Q: What chemical problem does this site on the Gins51 C-terminal domain-containing protein of a Hadesarchaea archaeon pose?

A: A binder must cover a largely greasy helical surface while accommodating lysines and exposed backbone at its edges. All structures and outcomes here are unverified computed predictions, not measurements.

Q: The target sequence is: MKDLTVEELARLCEQEMTSAGLGKLPDGFAQDVCKLLENLRSEVERKGGLERKLAERQLTEATRLVRRLCSLRAVKILVFLMSGKVAENLLESEKSFLSQVEALLNKAVEEMVSEERIAIRIPSVCARRLVVFRIAVQQKIVGVDGRMYGPFTPGEVANLPEENAEILVKHGFAEEIHTR

The starting design, a three-helix minibinder of 66 residues, is: SSRREIRRLARRLRREIRRVRRARASGDGEEEEEPLRPAIQTAYQLFDAFGGSEDFLRVVLELFLQ

This is the structural model for those sequences.
Amino acid sequence: MKDLTVEELARLCEQEMTSAGLGKLPDGFAQDVCKLLENLRSEVERKGGLERKLAERQLTEATRLVRRLCSLRAVKILVFLMSGKVAENLLESEKSFLSQVEALLNKAVEEMVSEERIAIRIPSVCARRLVVFRIAVQQKIVGVDGRMYGPFTPGEVANLPEENAEILVKHGFAEEIHTR
Amino acid sequence: SSRREIRRLARRLRREIRRVRRARASGDGEEEEEPLRPAIQTAYQLFDAFGGSEDFLRVVLELFLQ
Repeated sequence: MKDLTVEELARLCEQEMTSAGLGKLPDGFAQDVCKLLENLRSEVERKGGLERKLAERQLTEATRLVRRLCSLRAVKILVFLMSGKVAENLLESEKSFLSQVEALLNKAVEEMVSEERIAIRIPSVCARRLVVFRIAVQQKIVGVDGRMYGPFTPGEVANLPEENAEILVKHGFAEEIHTR
Repeated sequence: SSRREIRRLARRLRREIRRVRRARASGDGEEEEEPLRPAIQTAYQLFDAFGGSEDFLRVVLELFLQ
């Protein structure tokens, strides 16, 4: 592959911005970027006067374009993730990025099912049923009214939203109590 | 002002993502790129509104969790 240039970086950014999928980058692109930046840094150190100022401008622009390209691609990767679409043409660093984001999202989902994070809801008026538990329910349940119920032990009586009570009775965890 | 624009873009992005998900679930035979393009463009606008900062990632994570 020919040496990467600042002009080619600019073209890649423009192409990335207009396409719906991730653009295919040449093999060794990350190495080509590192080589370009190292060469420009060397020129800044070695040259003086006007030549140094020109090299500094090129280094600044190359750095800006690399960051832009990475950001454009990262945005697409996140949209693909949110959409359930599999991303192709990922760089190795981008595969690592995606794995880290997926881990964060899985952790956030686990925290949302925690009773301490599901504080909420508009309490709603709903029909209720009195049930007695036959099988222990060791986890707290979020009712359709947004309130937390449980845990329950066998023999415990609870006044639950009708929808929640129906599910528990259907699956054998509780039995409805009919009062006169 | 810019907070109102960010909220507007975030709601739009959520609607566009839901359209992509529904198209995948119902059709499967549709072109995969057509429903994604609006979502990508909205995401770019949202990213630019934050100046490309960590705040953009936080908003995306919140949208995903809703």

For the first step, is it true that R37L+A43N binds more poorly than this starting reference?

A: Yes, it is predicted to, and no reliable binding arrangement emerges. Binder R37 had hydrogen-bonded to the target's T18 backbone, which leucine's side chain cannot do. Asparagine also puts a polar group where alanine grazed target V75 and V79. Either could be responsible.

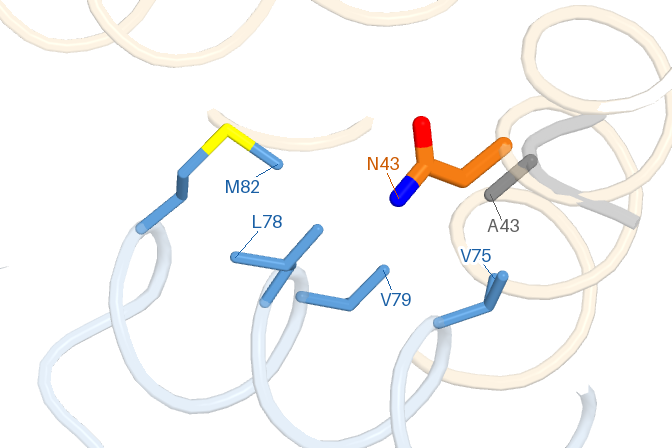
A43N beside target V75, L78, V79 and M82, with the old side chain gray, the new orange and target residues blue. Here and below, any dashes link polar atoms that lie close in one sampled model; some don't hold up in repeat predictions, and the text doesn't count them.

Q: Does G52S+R58E make a weaker binder?

A: A stronger one, in the prediction, and it becomes the reference. Neither the loop position 52 nor the third-helix position 58 steadily touches the target, before or after, so contacts don't explain the gain.

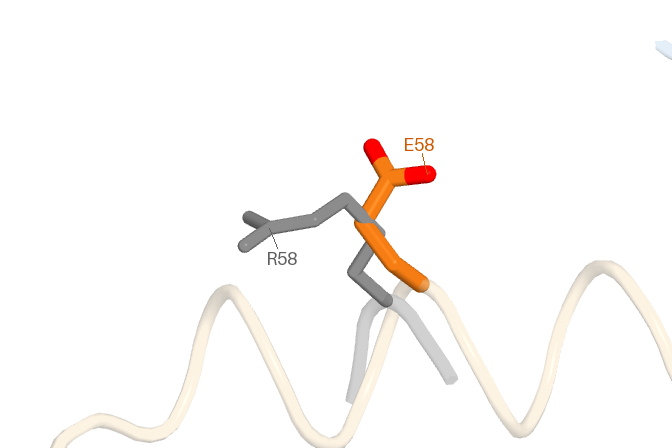
R58E, with no target residue near enough to draw.

Q: How does binding shift with A43G+F47L+S53A+F64A?

A: Predicted binding shifts upward, and all four carry forward. Binder L47 keeps phenylalanine's contacts with target S71 and V75, while G43 and A53 only brush that helix. A64 gives up target M82, which binder L13 now reaches. Less bulk may let the helices settle better, but no single mutation can take credit.

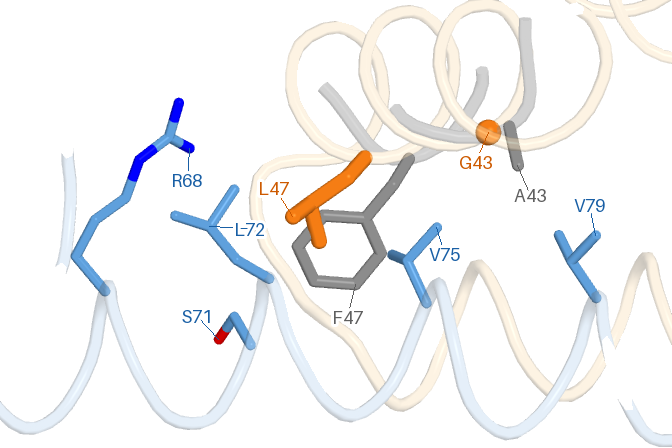
F47L and A43G near target S71, L72, V75 and V79.

Q: Does F56M+L65I cost us anything?

A: No, modelled binding holds, and the reference stays. In the binder's third helix, M56 loses the ring's contacts with target V75 and L78, while position 65 moves from target A108 to M112. Those ring contacts seem dispensable.

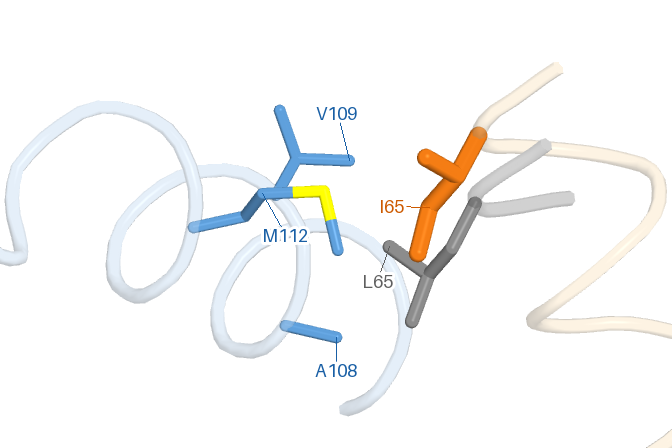
L65I beside target A108, V109 and M112.

Q: Is P38A+Y44M+F56L+L63V a poorer binder than the reference?

A: No, it is expected to bind more strongly, and it takes over. The binder shifts its seating: M44 trades target M17 and K76 for S71, keeping L72 and V75. Binder L56 retains target L78, V63 presses more closely on target M82, and binder E32 gains a salt bridge with target K85. A38 makes no steady contact, though removing proline may stabilize the second helix.

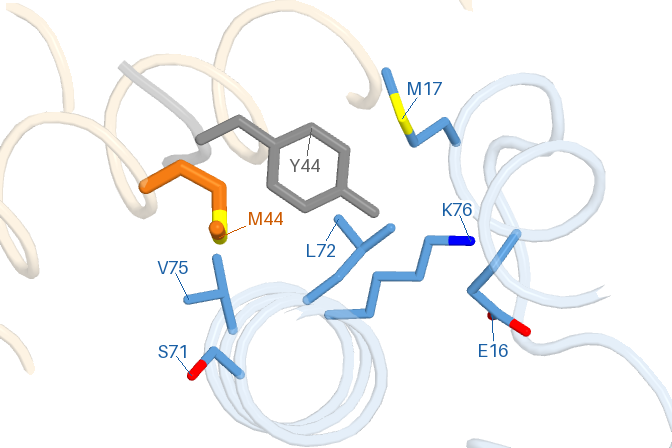
Y44M among target M17, S71, L72, V75 and K76.

Q: Might E33D+L56I weaken binding?

A: Yes, greatly, by prediction. The shorter D33 loses a light touch on target A20, and I56 only skims target L78. Isoleucine branches nearer the backbone and may fit less well, but such small contact changes hardly explain the drop.

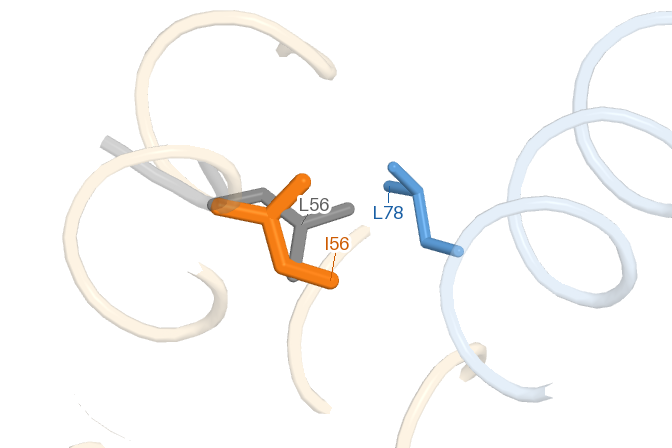
L56I by target L78, with the old binder laid onto the new pose.

Q: Which way does R24S+M44Q+V63F+L65R move binding?

A: Far downward, in the model. In the binder's first helix, S24 loses arginine's hydrogen bonds to the backbone of target S83 and G84. Q44 keeps only target L72, F63 stays on target M82, and R65 moves from target L105 to M112. Lost hydrogen bonds and polar groups on greasy surfaces are both plausible causes.

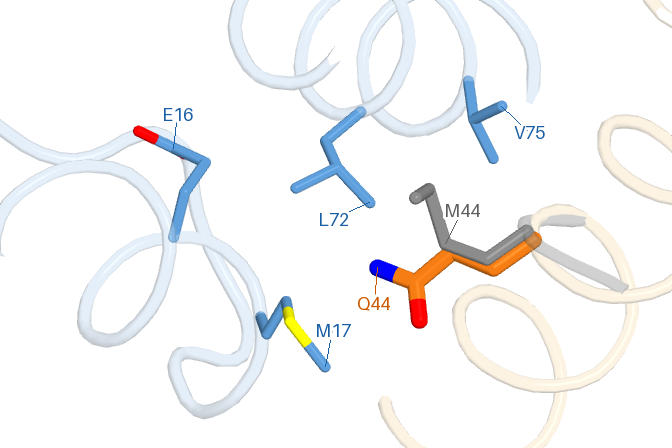
M44Q near target M17, L72 and V75, with the old binder laid onto the new pose.

Q: Is there a price for E33K+I40L?

A: Yes, a large predicted loss. Binder L40 still meets target K76 and V79 but loses A20, as does K33. Binder position 37 also lets go of that alanine, suggesting that a hold on this target loop matters.

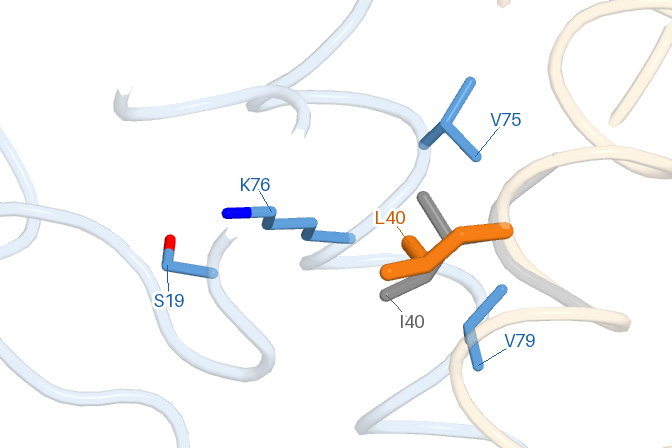
I40L near target S19, V75, K76 and V79, with the old binder laid onto the new pose.

Q: Would R24S+V60L bind more poorly than the reference?

A: Yes, computed binding is much poorer. Binder S24 again forfeits the backbone hydrogen bonds, and L60 keeps target L78 but loses M82. A new salt bridge from binder D48 to target R68 doesn't compensate. Both R24S variants fare badly, though neither isolates it.

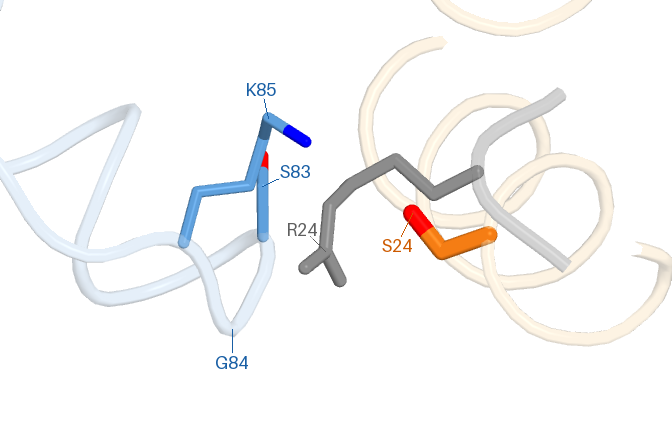
R24S beside target S83, G84 and K85.

Q: Does I17L+V20P+E32R+I40A leave a weaker binder?

A: Far weaker, as predicted, with no dependable placement. Binder I17 and V20 had rested on target M82 and S83. Proline likely distorts their helix, R32 would repel target K85, and alanine is small for the space I40 filled against target A20, K76 and V79.

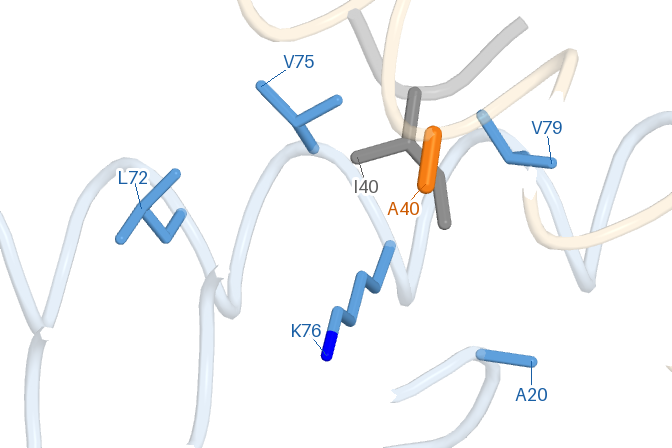
I40A near target A20, K76 and V79.

Q: What shift comes with E32Q+L57M?

A: A steep predicted fall. Binder M57 keeps leucine's partners, target L78 and V101, while Q32 reduces the salt bridge with target K85 to a hydrogen bond. The lost charge is the likelier cause, though methionine's extra flexibility could contribute.

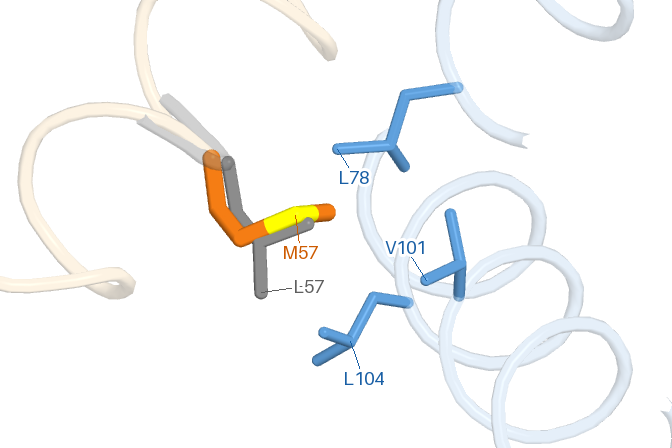
L57M beside target L78, V101 and L104.

Q: Do we give up any binding with R37M+L61I?

A: No, predicted binding improves, making this the reference. Binder M37 surrenders the hydrogen bond to target T18 but lies along S19 and A20, and binder E33 gains a hydrogen bond to that alanine's backbone. I61 moves from target L105 to L104. The loop may be better held, and arginine at 37 is evidently not essential.

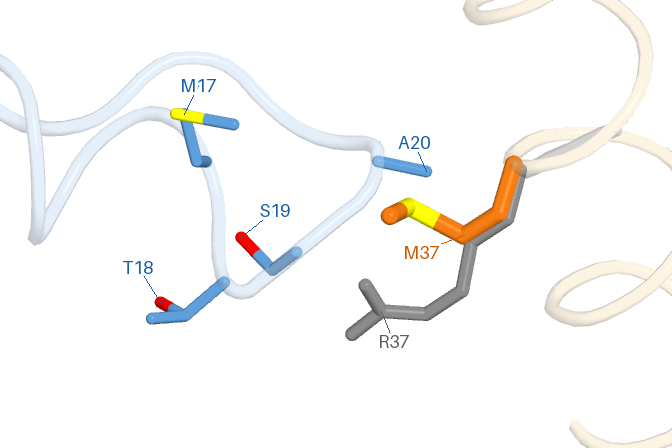
R37M beside target M17, T18, S19 and A20.

Q: Is I17V+E31A a poorer binder?

A: No, predicted binding is comparable, so the reference stands. The smaller V17 still reaches target M82, and binder position 31 has no steady contact either way. Binder E33's new hydrogen bond disappears without evident cost.

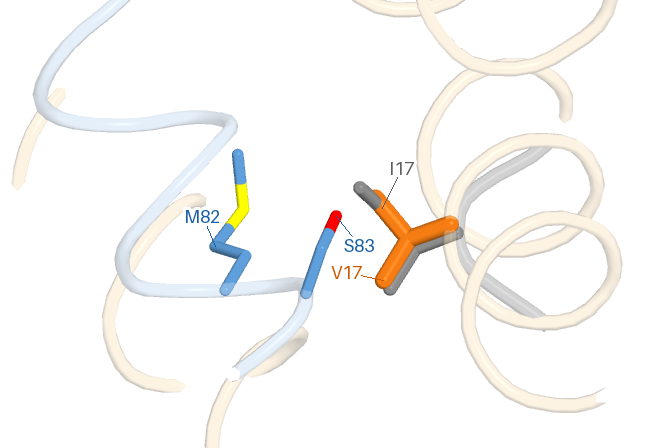
I17V by target M82 and S83, with the old binder laid onto the new pose.

Q: Would R21Q+E32D+L47A+L65A weaken it?

A: Yes, severely, in the model. Binder Q21 preserves the hydrogen bond to target M82's backbone, but D32 loses the salt bridge with target K85, perhaps because aspartate is too short. The two alanines only graze target V75 and M112, and the contact with target L105 from position 65 is gone.

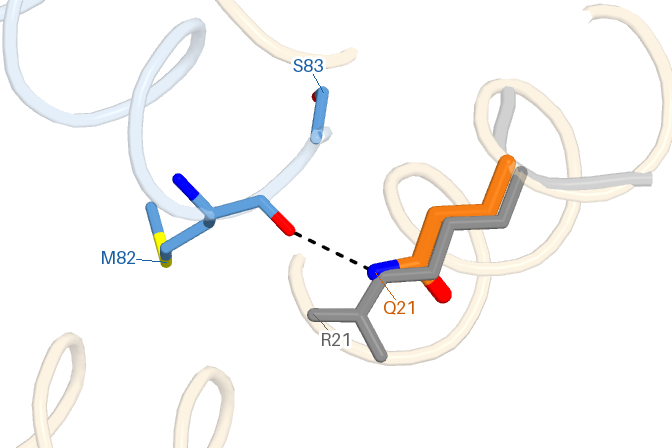
R21Q by target M82 and S83, with the old binder laid onto the new pose.

Q: Where does E32Y+L36D+V60L+A64V take binding?

A: Sharply down, by prediction, with no trustworthy arrangement. Tyrosine removes the charge facing target K85, and D36 puts a charge where leucine nestled against target A20, F80 and K85. Larger side chains at 60 and 64 might also crowd target M82.

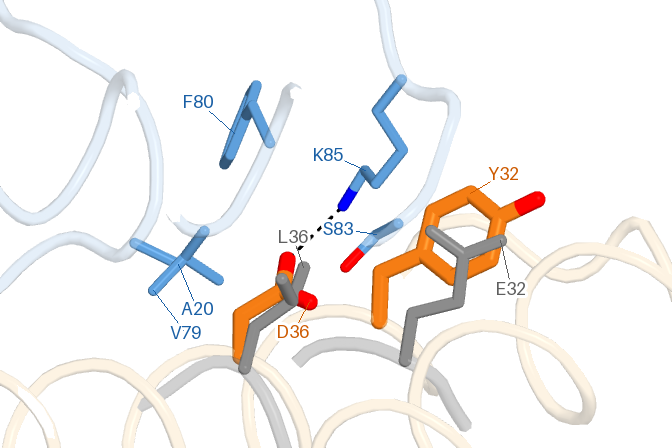
L36D and E32Y near target A20, F80 and K85.

Q: Does P35N+D55E cost anything?

A: No, expected binding holds, and the reference is unchanged. Neither binder position has a steady target contact before or after, which may explain the tolerance.

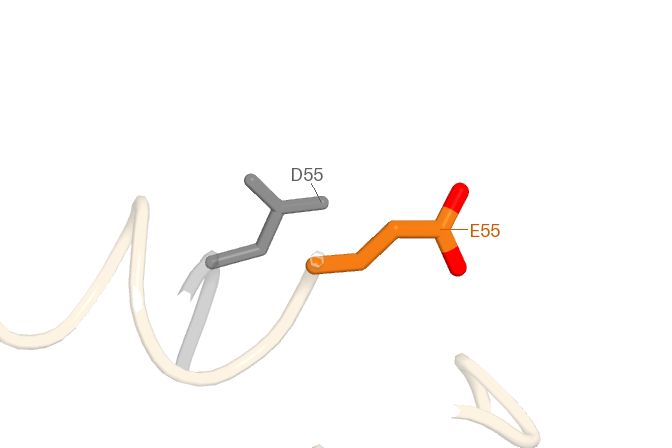
D55E, with no target residue close enough to show.

Q: Does I17F+R21L+E33F+V60M bind more poorly?

A: Yes, it is predicted to be far poorer, and its position on the target is uncertain. Binder L21 and F33 cannot make the side-chain hydrogen bonds that reached the backbone of target M82 and A20. F17 and M60 add bulk around target M82, possibly too much.

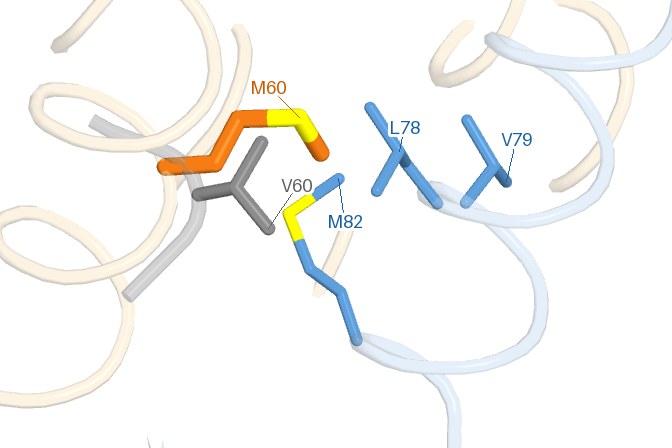
V60M near target L78, V79 and M82, with the variant laid onto the earlier design's pose.

Q: Which design comes out best?

A: The reference established by R37M+L61I, with a confidently modelled interface and far better predicted binding than the start.

Its sequence is: SSRREIRRLARRLRREIRRVRRARASGDGEEEEEPLMAAIQTGMQLLDAFGSAEDLLEVVIEVALQ

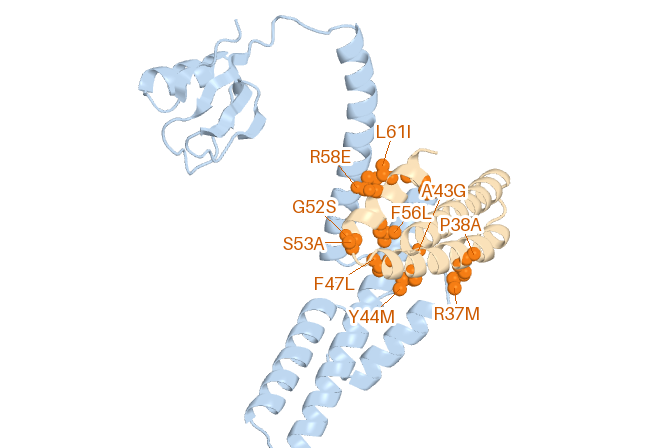
The final complex, with the target pale blue, the binder pale orange and side chains that differ from the start as orange spheres.

Q: What does this target want from a binder?

A: The predictions favor moderately sized nonpolar side chains over its greasy helices. Binder L36, I40 and M44 cover target F80, V79 and V75; L57, I61 and L65 meet target V101, L104 and L105. Around target M82 sit binder L13, isoleucine or valine at 17, and compact V60, V63 and A64. The starting aromatic rings at 44, 47, 56 and 64 appear unnecessary.

At the edges, they favor binder E32's charge and reach toward target K85, R24 and R21 as hydrogen-bond donors to the backbone from target M82 to G84, and M37 and E33 along the target's A20 loop.

They disfavor polar groups on the greasy surface, extra bulk at 60, proline at 20, and replacing R24, E32, E33 or I40. Since every step combines mutations, each single-position preference remains an inference.